The target is an mRNA interferase from Nocardia.

Target sequence: MSAASRFRPGDVVWTDLSPTKGREQRGRRPAVIISTTDYLRAVRDLVIVVPVTTTDRAWPHHVRLRGEAVGLKASFAMTEQPRTISTARIAGIAGTVDARTLGAIRRWISDFAVMEA

Starting minibinder sequence: SMTKYEKLRKIFDEALERVKEIVKKYGLTNSEANKVIMAVLKELFAKAGLESEADKIVALDLIFALIDLIKEYIKELQ

The two are predicted to dock like this:
Amino acid sequence: MSAASRFRPGDVVWTDLSPTKGREQRGRRPAVIISTTDYLRAVRDLVIVVPVTTTDRAWPHHVRLRGEAVGLKASFAMTEQPRTISTARIAGIAGTVDARTLGAIRRWISDFAVMEA
Amino acid sequence: SMTKYEKLRKIFDEALERVKEIVKKYGLTNSEANKVIMAVLKELFAKAGLESEADKIVALDLIFALIDLIKEYIKELQ
Repeated sequence: MSAASRFRPGDVVWTDLSPTKGREQRGRRPAVIISTTDYLRAVRDLVIVVPVTTTDRAWPHHVRLRGEAVGLKASFAMTEQPRTISTARIAGIAGTVDARTLGAIRRWISDFAVMEA
Repeated sequence: SMTKYEKLRKIFDEALERVKEIVKKYGLTNSEANKVIMAVLKELFAKAGLESEADKIVALDLIFALIDLIKEYIKELQ
């Protein structure tokens, strides 16, 4: 019997989001886990995240975080920059966005994936 | 019998392997590989009987993860 994943969809986590090792891997950044529960239980080593910024550019695809994101200032998920990362890059959980926020993030990501296909 | 999560993991691993083989054999671009990813996952989900709305949602996760992994693989081939 497999252990359940320690992560849930919508968790806000501290992570290193460098696109390549040894480059731009400075600074711990918050990110939102967008992976579904089924994914997290099936693909236990990898999560799909969206990086978070405190810079409000007022772009519609930068989704304002709402929910139990404890300890974060006004923050925005940059849905145009999803990344698949190892769970080993996650240092801790800061909170969880509400279902409406997660749904909005996932809708933008779905739109981008269709456009890139 | 195999759980849903075991099916999904097997589908993920099989899709990754098959897409890598096709990408290498035909020298696919990222755009072409993305179409192959979607076709392979559609086939494997159908064969496993994973047709619910929830299954379509997790398929999107698998698509995105595979796109990232294959993008990295294509870089490695160059």

All structures and binding changes described here are computed predictions, not laboratory measurements.

What do asparagine in place of Ile57 and leucine in place of Val58 do to the binder's affinity? They lower predicted affinity relative to the starting design, our first reference. On the binder's third helix, Ile57 grazes the target's Thr36 and Arg106, while Val58 rests against target Asp38 and Tyr39. The mutant cannot be placed reliably, and neither substitution can be singled out.

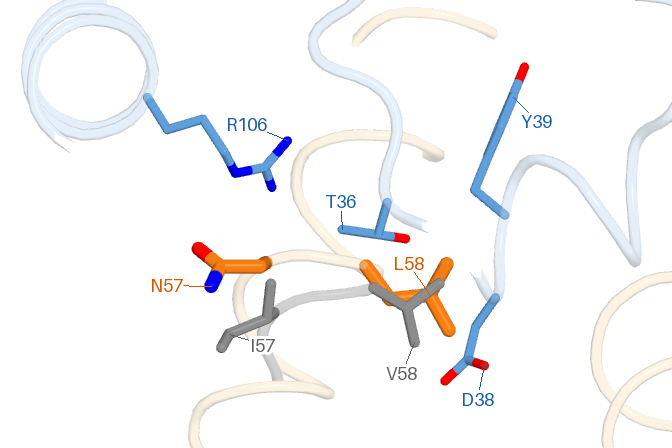
Asparagine at binder position 57 and leucine at 58 near target Thr36, Asp38, Tyr39 and Arg106, with old side chains gray, new ones orange and target residues blue. Dashes in these pictures mark polar contacts in a single prediction; only those that persist from model to model count as bonds in the text.

How do tyrosine in place of Lys4 and arginine in place of Phe64 alter the interaction? The modelled interaction is greatly diminished. Lys4, on the binder's first helix, forms a salt bridge with target Asp38, and Phe64, on the third, touches target Pro82. Removing a charge pair and putting a charge on a nonpolar patch could both hurt.

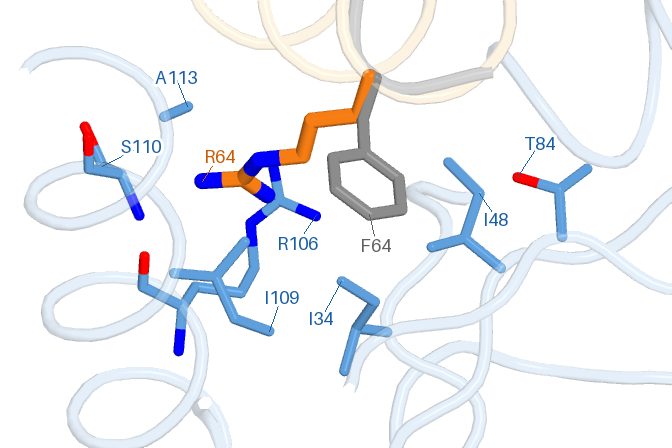
Arginine in place of Phe64, overlaid on the reference pose near target Ile48, Ile109 and Ala113.

Does methionine in place of Arg9 do anything to binding at all? Yes, it is predicted to weaken it sharply. This first-helix arginine lies against target Ala42, a contact methionine could seemingly make too. With no dependable structure for the mutant, the size of the loss goes unexplained.

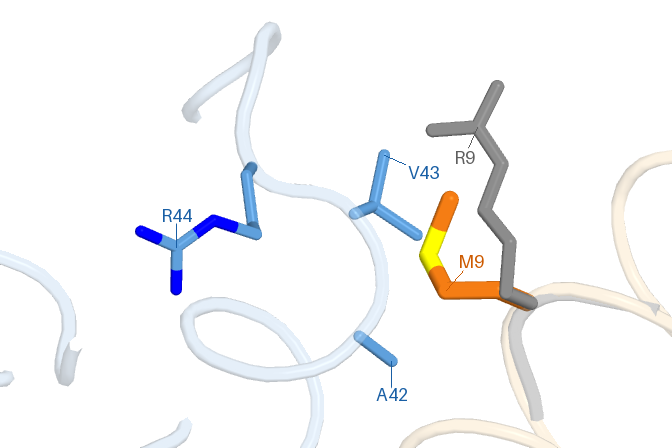
Methionine in place of Arg9, overlaid on the reference pose near target Ala42, Val43 and Arg44.

How would binding shift with glycine in place of Phe64? It would be expected to weaken greatly. Glycine has no side chain to meet target Pro82, and its flexibility tends to destabilize helices. Either effect could contribute, though the mutant's position on the target is uncertain.

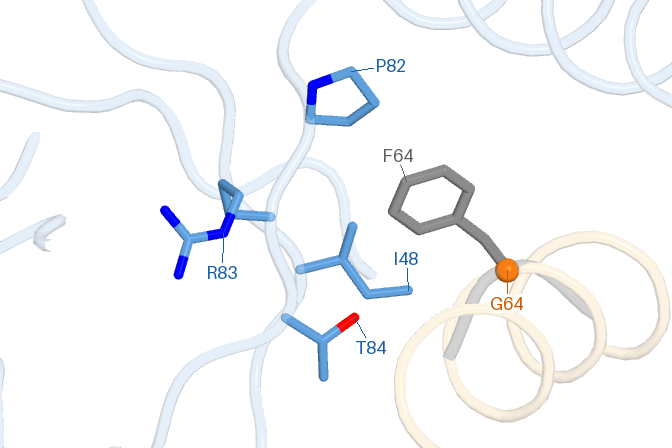
Glycine in place of Phe64, overlaid on the reference pose near target Ile48, Pro82 and Thr84.

What do isoleucine in place of Phe12 and glutamine in place of Asp61 do to affinity? Predicted affinity falls steeply. Phe12, on the first helix, covers target Val43 and Leu46. Asp61, on the third, nestles among target Ser35, Thr36, Tyr39 and Ile48, hydrogen bonding to Thr36's backbone and side chain and forming a salt bridge with Arg106. No clear binding mode emerges, and either substitution could be responsible.

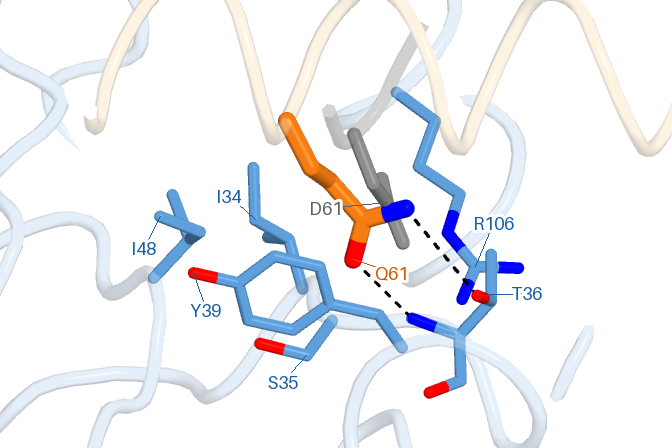
Glutamine in place of Asp61, beside target Thr36, Tyr39 and Arg106.

How does glutamate in place of Ile57 alter the interaction? The predicted interaction is greatly enhanced, and this mutant becomes the reference. Where isoleucine only brushed target Arg106, glutamate makes a salt bridge and a backbone hydrogen bond with it. That pairing probably outweighs two apparent costs: binder Tyr5 loses its hydrogen bond to target Asp38, and binder Asp55 now sits near that same negative residue.

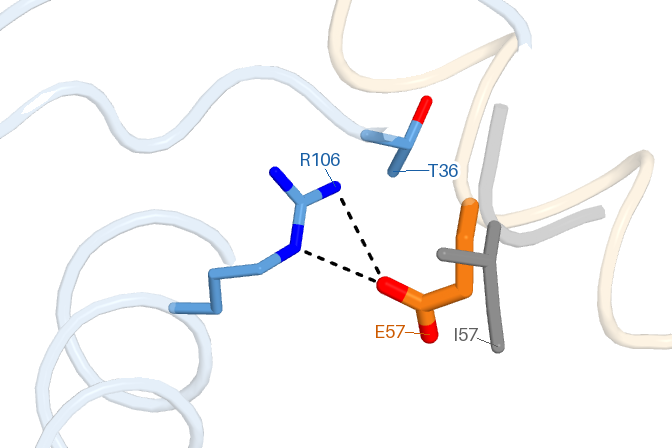
Glutamate in place of Ile57, beside target Thr36 and Arg106.

Does methionine in place of Val58 affect binding? Yes, computed binding is much weaker. Both side chains lie against target Asp38 and Tyr39, but binder Leu8 loses contact with Asp38 while binder Tyr5 regains its hydrogen bond there. The longer side chain may disturb a snug fit, although these small shifts do not fully explain the drop.

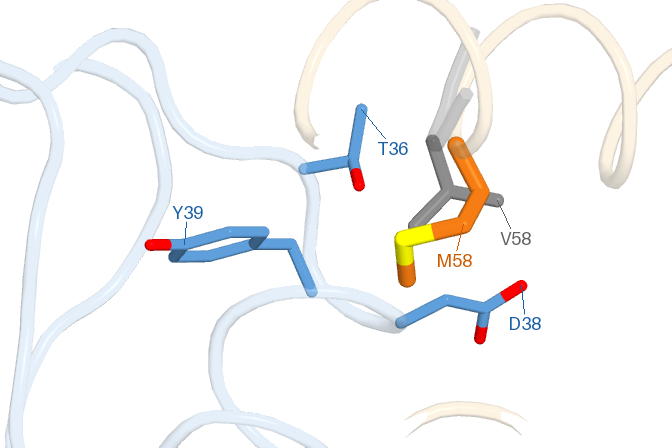
Methionine in place of Val58, beside target Thr36, Asp38 and Tyr39.

How would binding shift if the binder took on aspartate in place of Tyr5 and tryptophan in place of Val58? It is predicted to weaken greatly. In the reference, Tyr5 touches target Asp38, Arg41 and Ala42 and hydrogen bonds to Arg41. The mutant has no trustworthy structure, but Asp38 might repel the new aspartate, and tryptophan may be too bulky for valine's spot.

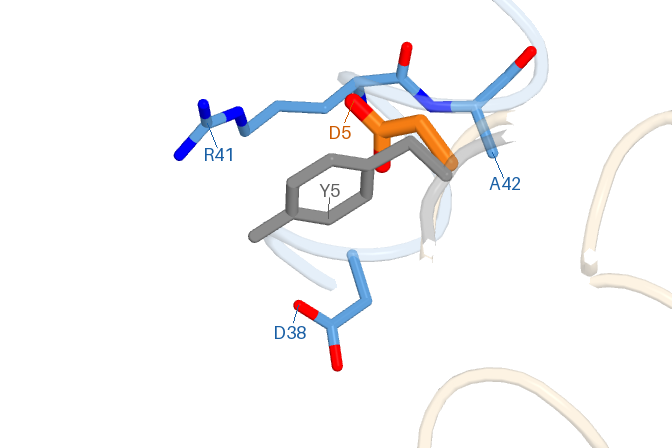
Aspartate in place of Tyr5, overlaid on the reference pose near target Asp38, Arg41 and Ala42.

What do alanine in place of Arg9 and leucine in place of Asp61 do to affinity? They cut modelled affinity sharply. In the current reference, both original residues form salt bridges, Arg9 with target Asp45 and Asp61 with target Arg106. The mutant's placement is unresolved, but nonpolar side chains could keep neither bridge.

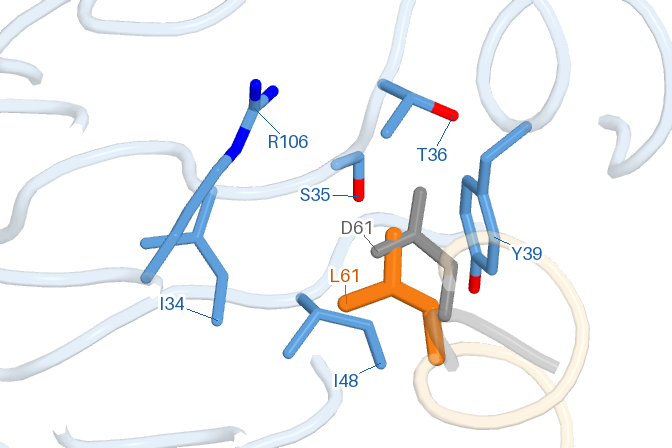
Leucine in place of Asp61, beside target Thr36, Tyr39 and Arg106.

How does valine in place of Phe12 alter the interaction? The computed interaction is much diminished. Phenylalanine spans target Val43 and Leu46, whereas valine scarcely reaches Val43. Being hydrophobic seems insufficient here without the size to cross the gap.

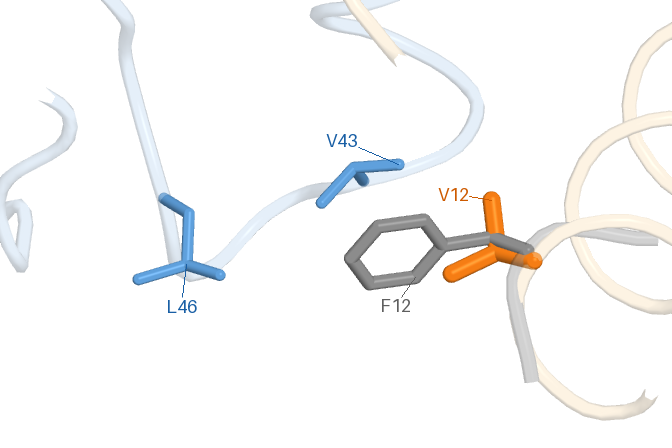
Valine in place of Phe12, beside target Val43 and Leu46.

Does tryptophan in place of both Glu57 and Asp61 do anything to binding? Yes, predicted binding is far weaker. The binder gives up both acidic partners of target Arg106, and no convincing complex emerges. Lost charge pairing and crowding by two large rings are both plausible causes.

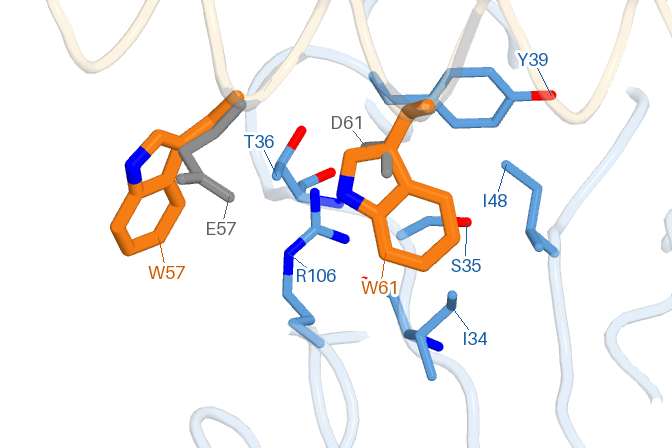
Tryptophans in place of Glu57 and Asp61, overlaid on the reference pose near target Thr36, Tyr39 and Arg106.

How would binding shift with only glutamine in place of Asp61? It would be expected to weaken sharply. Glutamine occupies the same pocket and hydrogen bonds to the target backbone at Ile34 and Thr36, but loses the Arg106 salt bridge and the bond to Thr36's side chain. Binder Glu57 also loses its backbone hydrogen bond to Arg106. The site appears to need aspartate's charge and short reach.

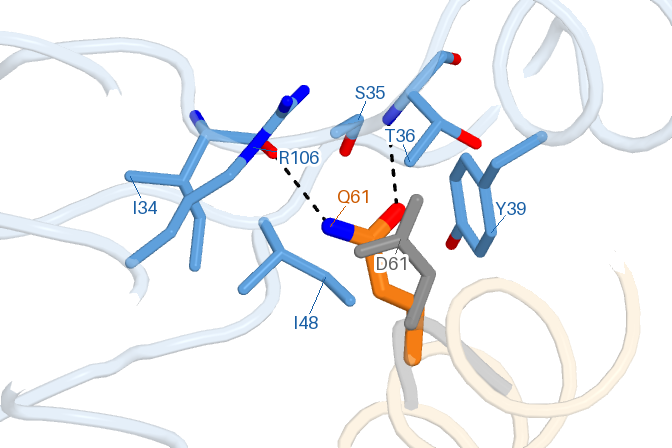
Glutamine in place of Asp61, beside target Ile34, Thr36 and Arg106.

What do methionine in place of Leu62 and serine in place of Asp68 do to affinity? Nothing meaningful; predicted affinity holds steady, and the reference stays. On the third helix, methionine keeps leucine's contact with target Tyr39. Serine still touches target Thr84 but lacks aspartate's hydrogen bonds to it, a loss perhaps offset by a new backbone hydrogen bond between binder Phe64 and that threonine.

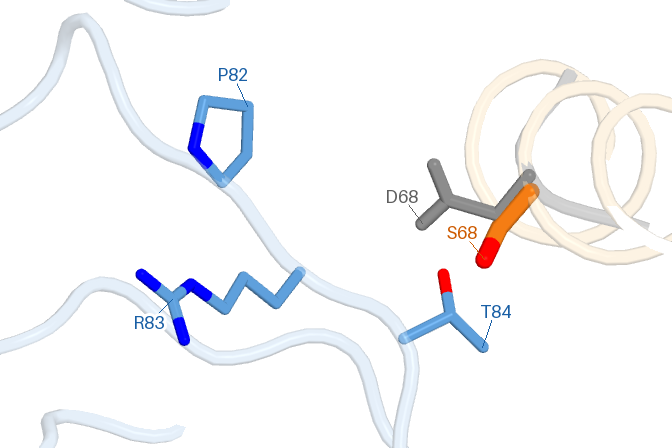
Serine in place of Asp68, beside target Pro82, Arg83 and Thr84.

How do valine in place of Lys35 and tryptophan in place of Glu57 alter the interaction? It is greatly diminished in the prediction. Lys35, on the binder's second helix, only skims target Ala117, and valine makes no lasting contact. Tryptophan leans on target Arg106 and Ser110 without glutamate's salt bridge, and binder Asp61 loses its own bridge to Arg106. Those losses may matter, though the substitutions are not tested separately.

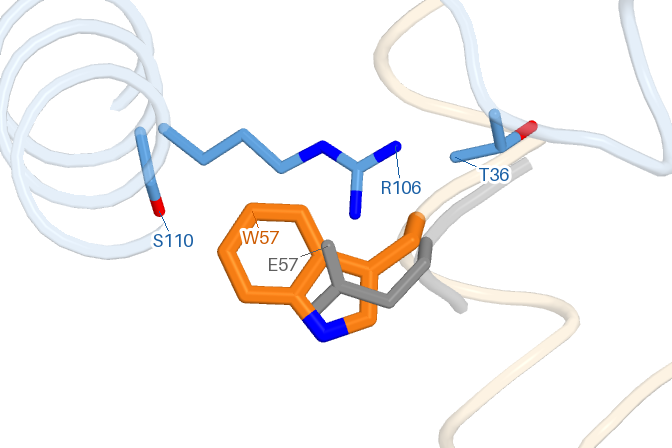
Tryptophan in place of Glu57, beside target Thr36, Arg106 and Ser110.

Does phenylalanine in place of Ala65 change binding at all? Yes, modelled binding drops steeply. This third-helix alanine sits directly against target Tyr39. The mutant finds no reliable fit, plausibly because a space suited to a methyl group cannot hold a ring.

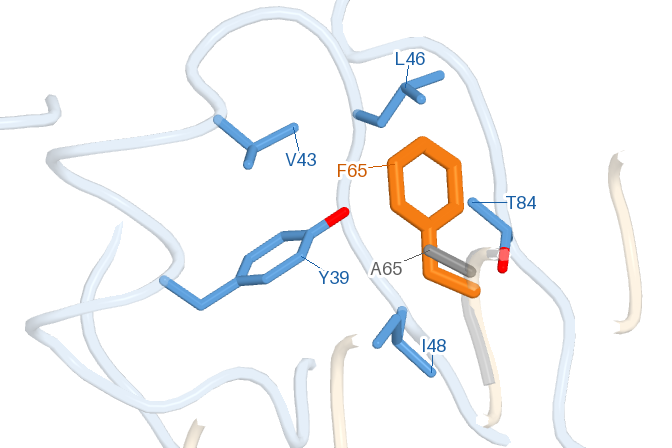
Phenylalanine in place of Ala65, overlaid on the reference pose near target Tyr39, Leu46 and Ile48.

How would binding shift with tyrosine in place of Phe64? It is predicted to become far weaker. In the current reference, Phe64 meets target Pro82, Ile109 and Ala113. Tyrosine adds just a hydroxyl, which may lack room or a hydrogen-bond partner in these nonpolar surroundings, though there is no firm mutant structure to check.

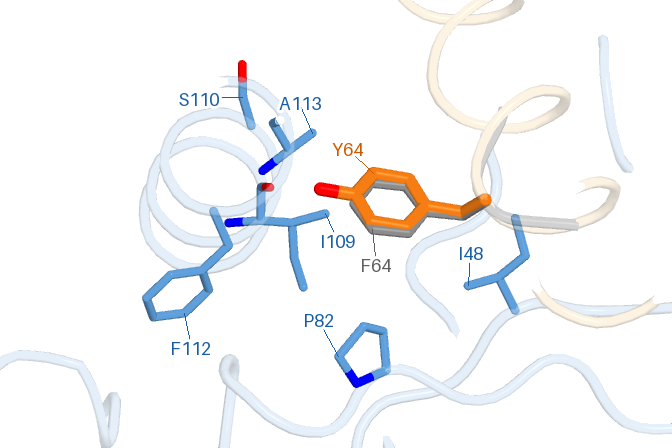
Tyrosine in place of Phe64, overlaid on the reference pose near target Pro82, Ile109 and Ala113.

What do alanine in place of Tyr5 and leucine in place of Phe64 do to affinity? They raise predicted affinity, and both join Glu57 in the new reference. Alanine still touches target Arg41 and Ala42, giving up the Asp38 contact and the hydrogen bond to Arg41. Leucine keeps target Ile109 and trades Pro82 and Ala113 for Ile48, while binder Phe12 slips off target Leu46. Leucine may fit well between the isoleucines, but the gain belongs to the pair.

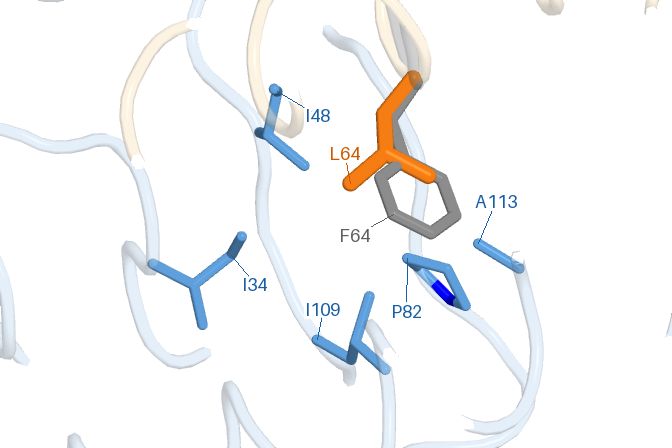
Leucine in place of Phe64, beside target Ile48, Pro82 and Ile109.

How do asparagine in place of Asp61 and phenylalanine in place of Leu69 alter the interaction? The modelled interaction is greatly diminished. At position 69, on the third helix, either side chain contacts target Leu46. Asparagine preserves the hydrogen bonds to target Thr36 but cannot form the Arg106 salt bridge, and binder Glu57 loses its bonds to that arginine too. This suggests charge matters, although the new phenylalanine may contribute, and binder Phe12 also leaves target Val43.

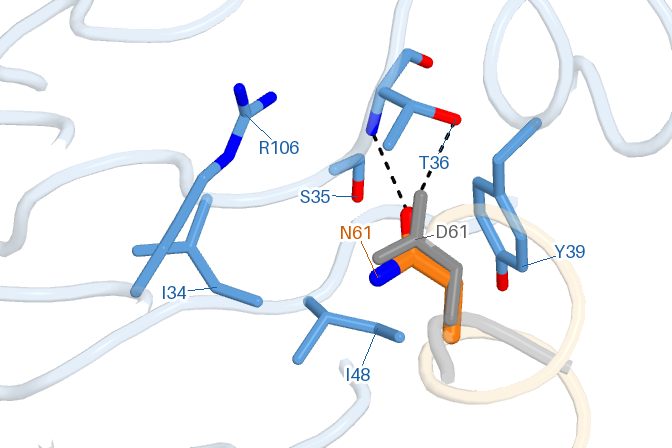
Asparagine in place of Asp61, beside target Thr36, Tyr39 and Arg106.

Do threonine in place of Asp61 and phenylalanine in place of Leu64 do anything to binding? Yes, they are predicted to weaken it greatly. Phenylalanine keeps target Ile48 and Ile109 and adds Pro82. Threonine stays in aspartate's pocket but loses its hydrogen bonds to target Thr36 and its salt bridge to Arg106. The result fits the other Asp61 replacements, though restoring Phe64 may also carry a cost.

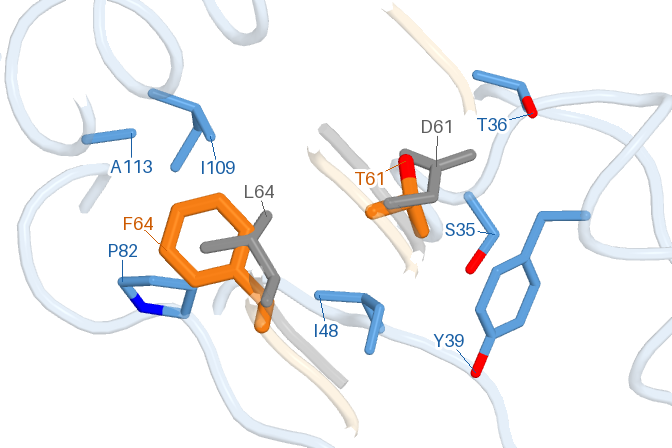
Threonine in place of Asp61 and phenylalanine in place of Leu64, beside target Thr36, Ile48, Pro82 and Ile109.

The best design overall carries alanine in place of Tyr5, glutamate in place of Ile57 and leucine in place of Phe64. It is predicted to bind far better than the start, with a confidently modelled interface.

Its sequence: SMTKAEKLRKIFDEALERVKEIVKKYGLTNSEANKVIMAVLKELFAKAGLESEADKEVALDLILALIDLIKEYIKELQ

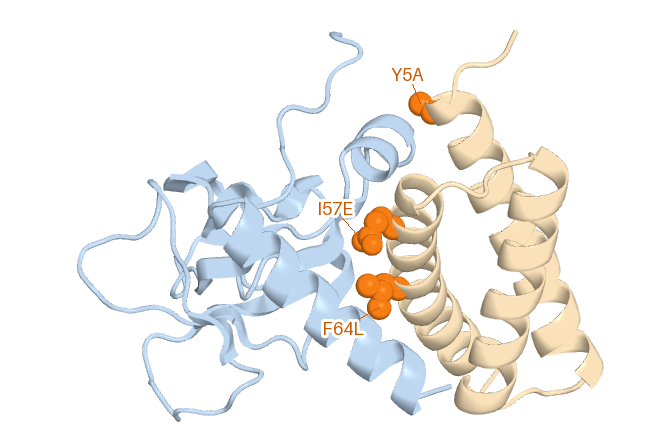
The final complex, with the target pale blue, the binder pale orange and the side chains that differ from the start as orange spheres.

Above all, the predictions favor two acidic residues on the binder's third helix: glutamate at 57 to pair with target Arg106, and aspartate at 61 to share that arginine and hydrogen bond to target Thr36. Around them, they favor nonpolar side chains of matching size. That means compact Val58 and Ala65 against target Tyr39, a large Phe12 reaching target Val43, and Leu64, favored together with Ala5, against target Ile48 and Ile109. On the first helix, Arg9 is worth keeping opposite target Asp45, and Lys4 pairs with target Asp38, though it is never changed alone.

Binder positions 62 and 68 look more forgiving, accepting methionine and serine together. The predictions argue against neutral replacements for Asp61, even close mimics, against extra bulk at 58 or 65, against shrinking Phe12, and against glycine, arginine or tyrosine at 64.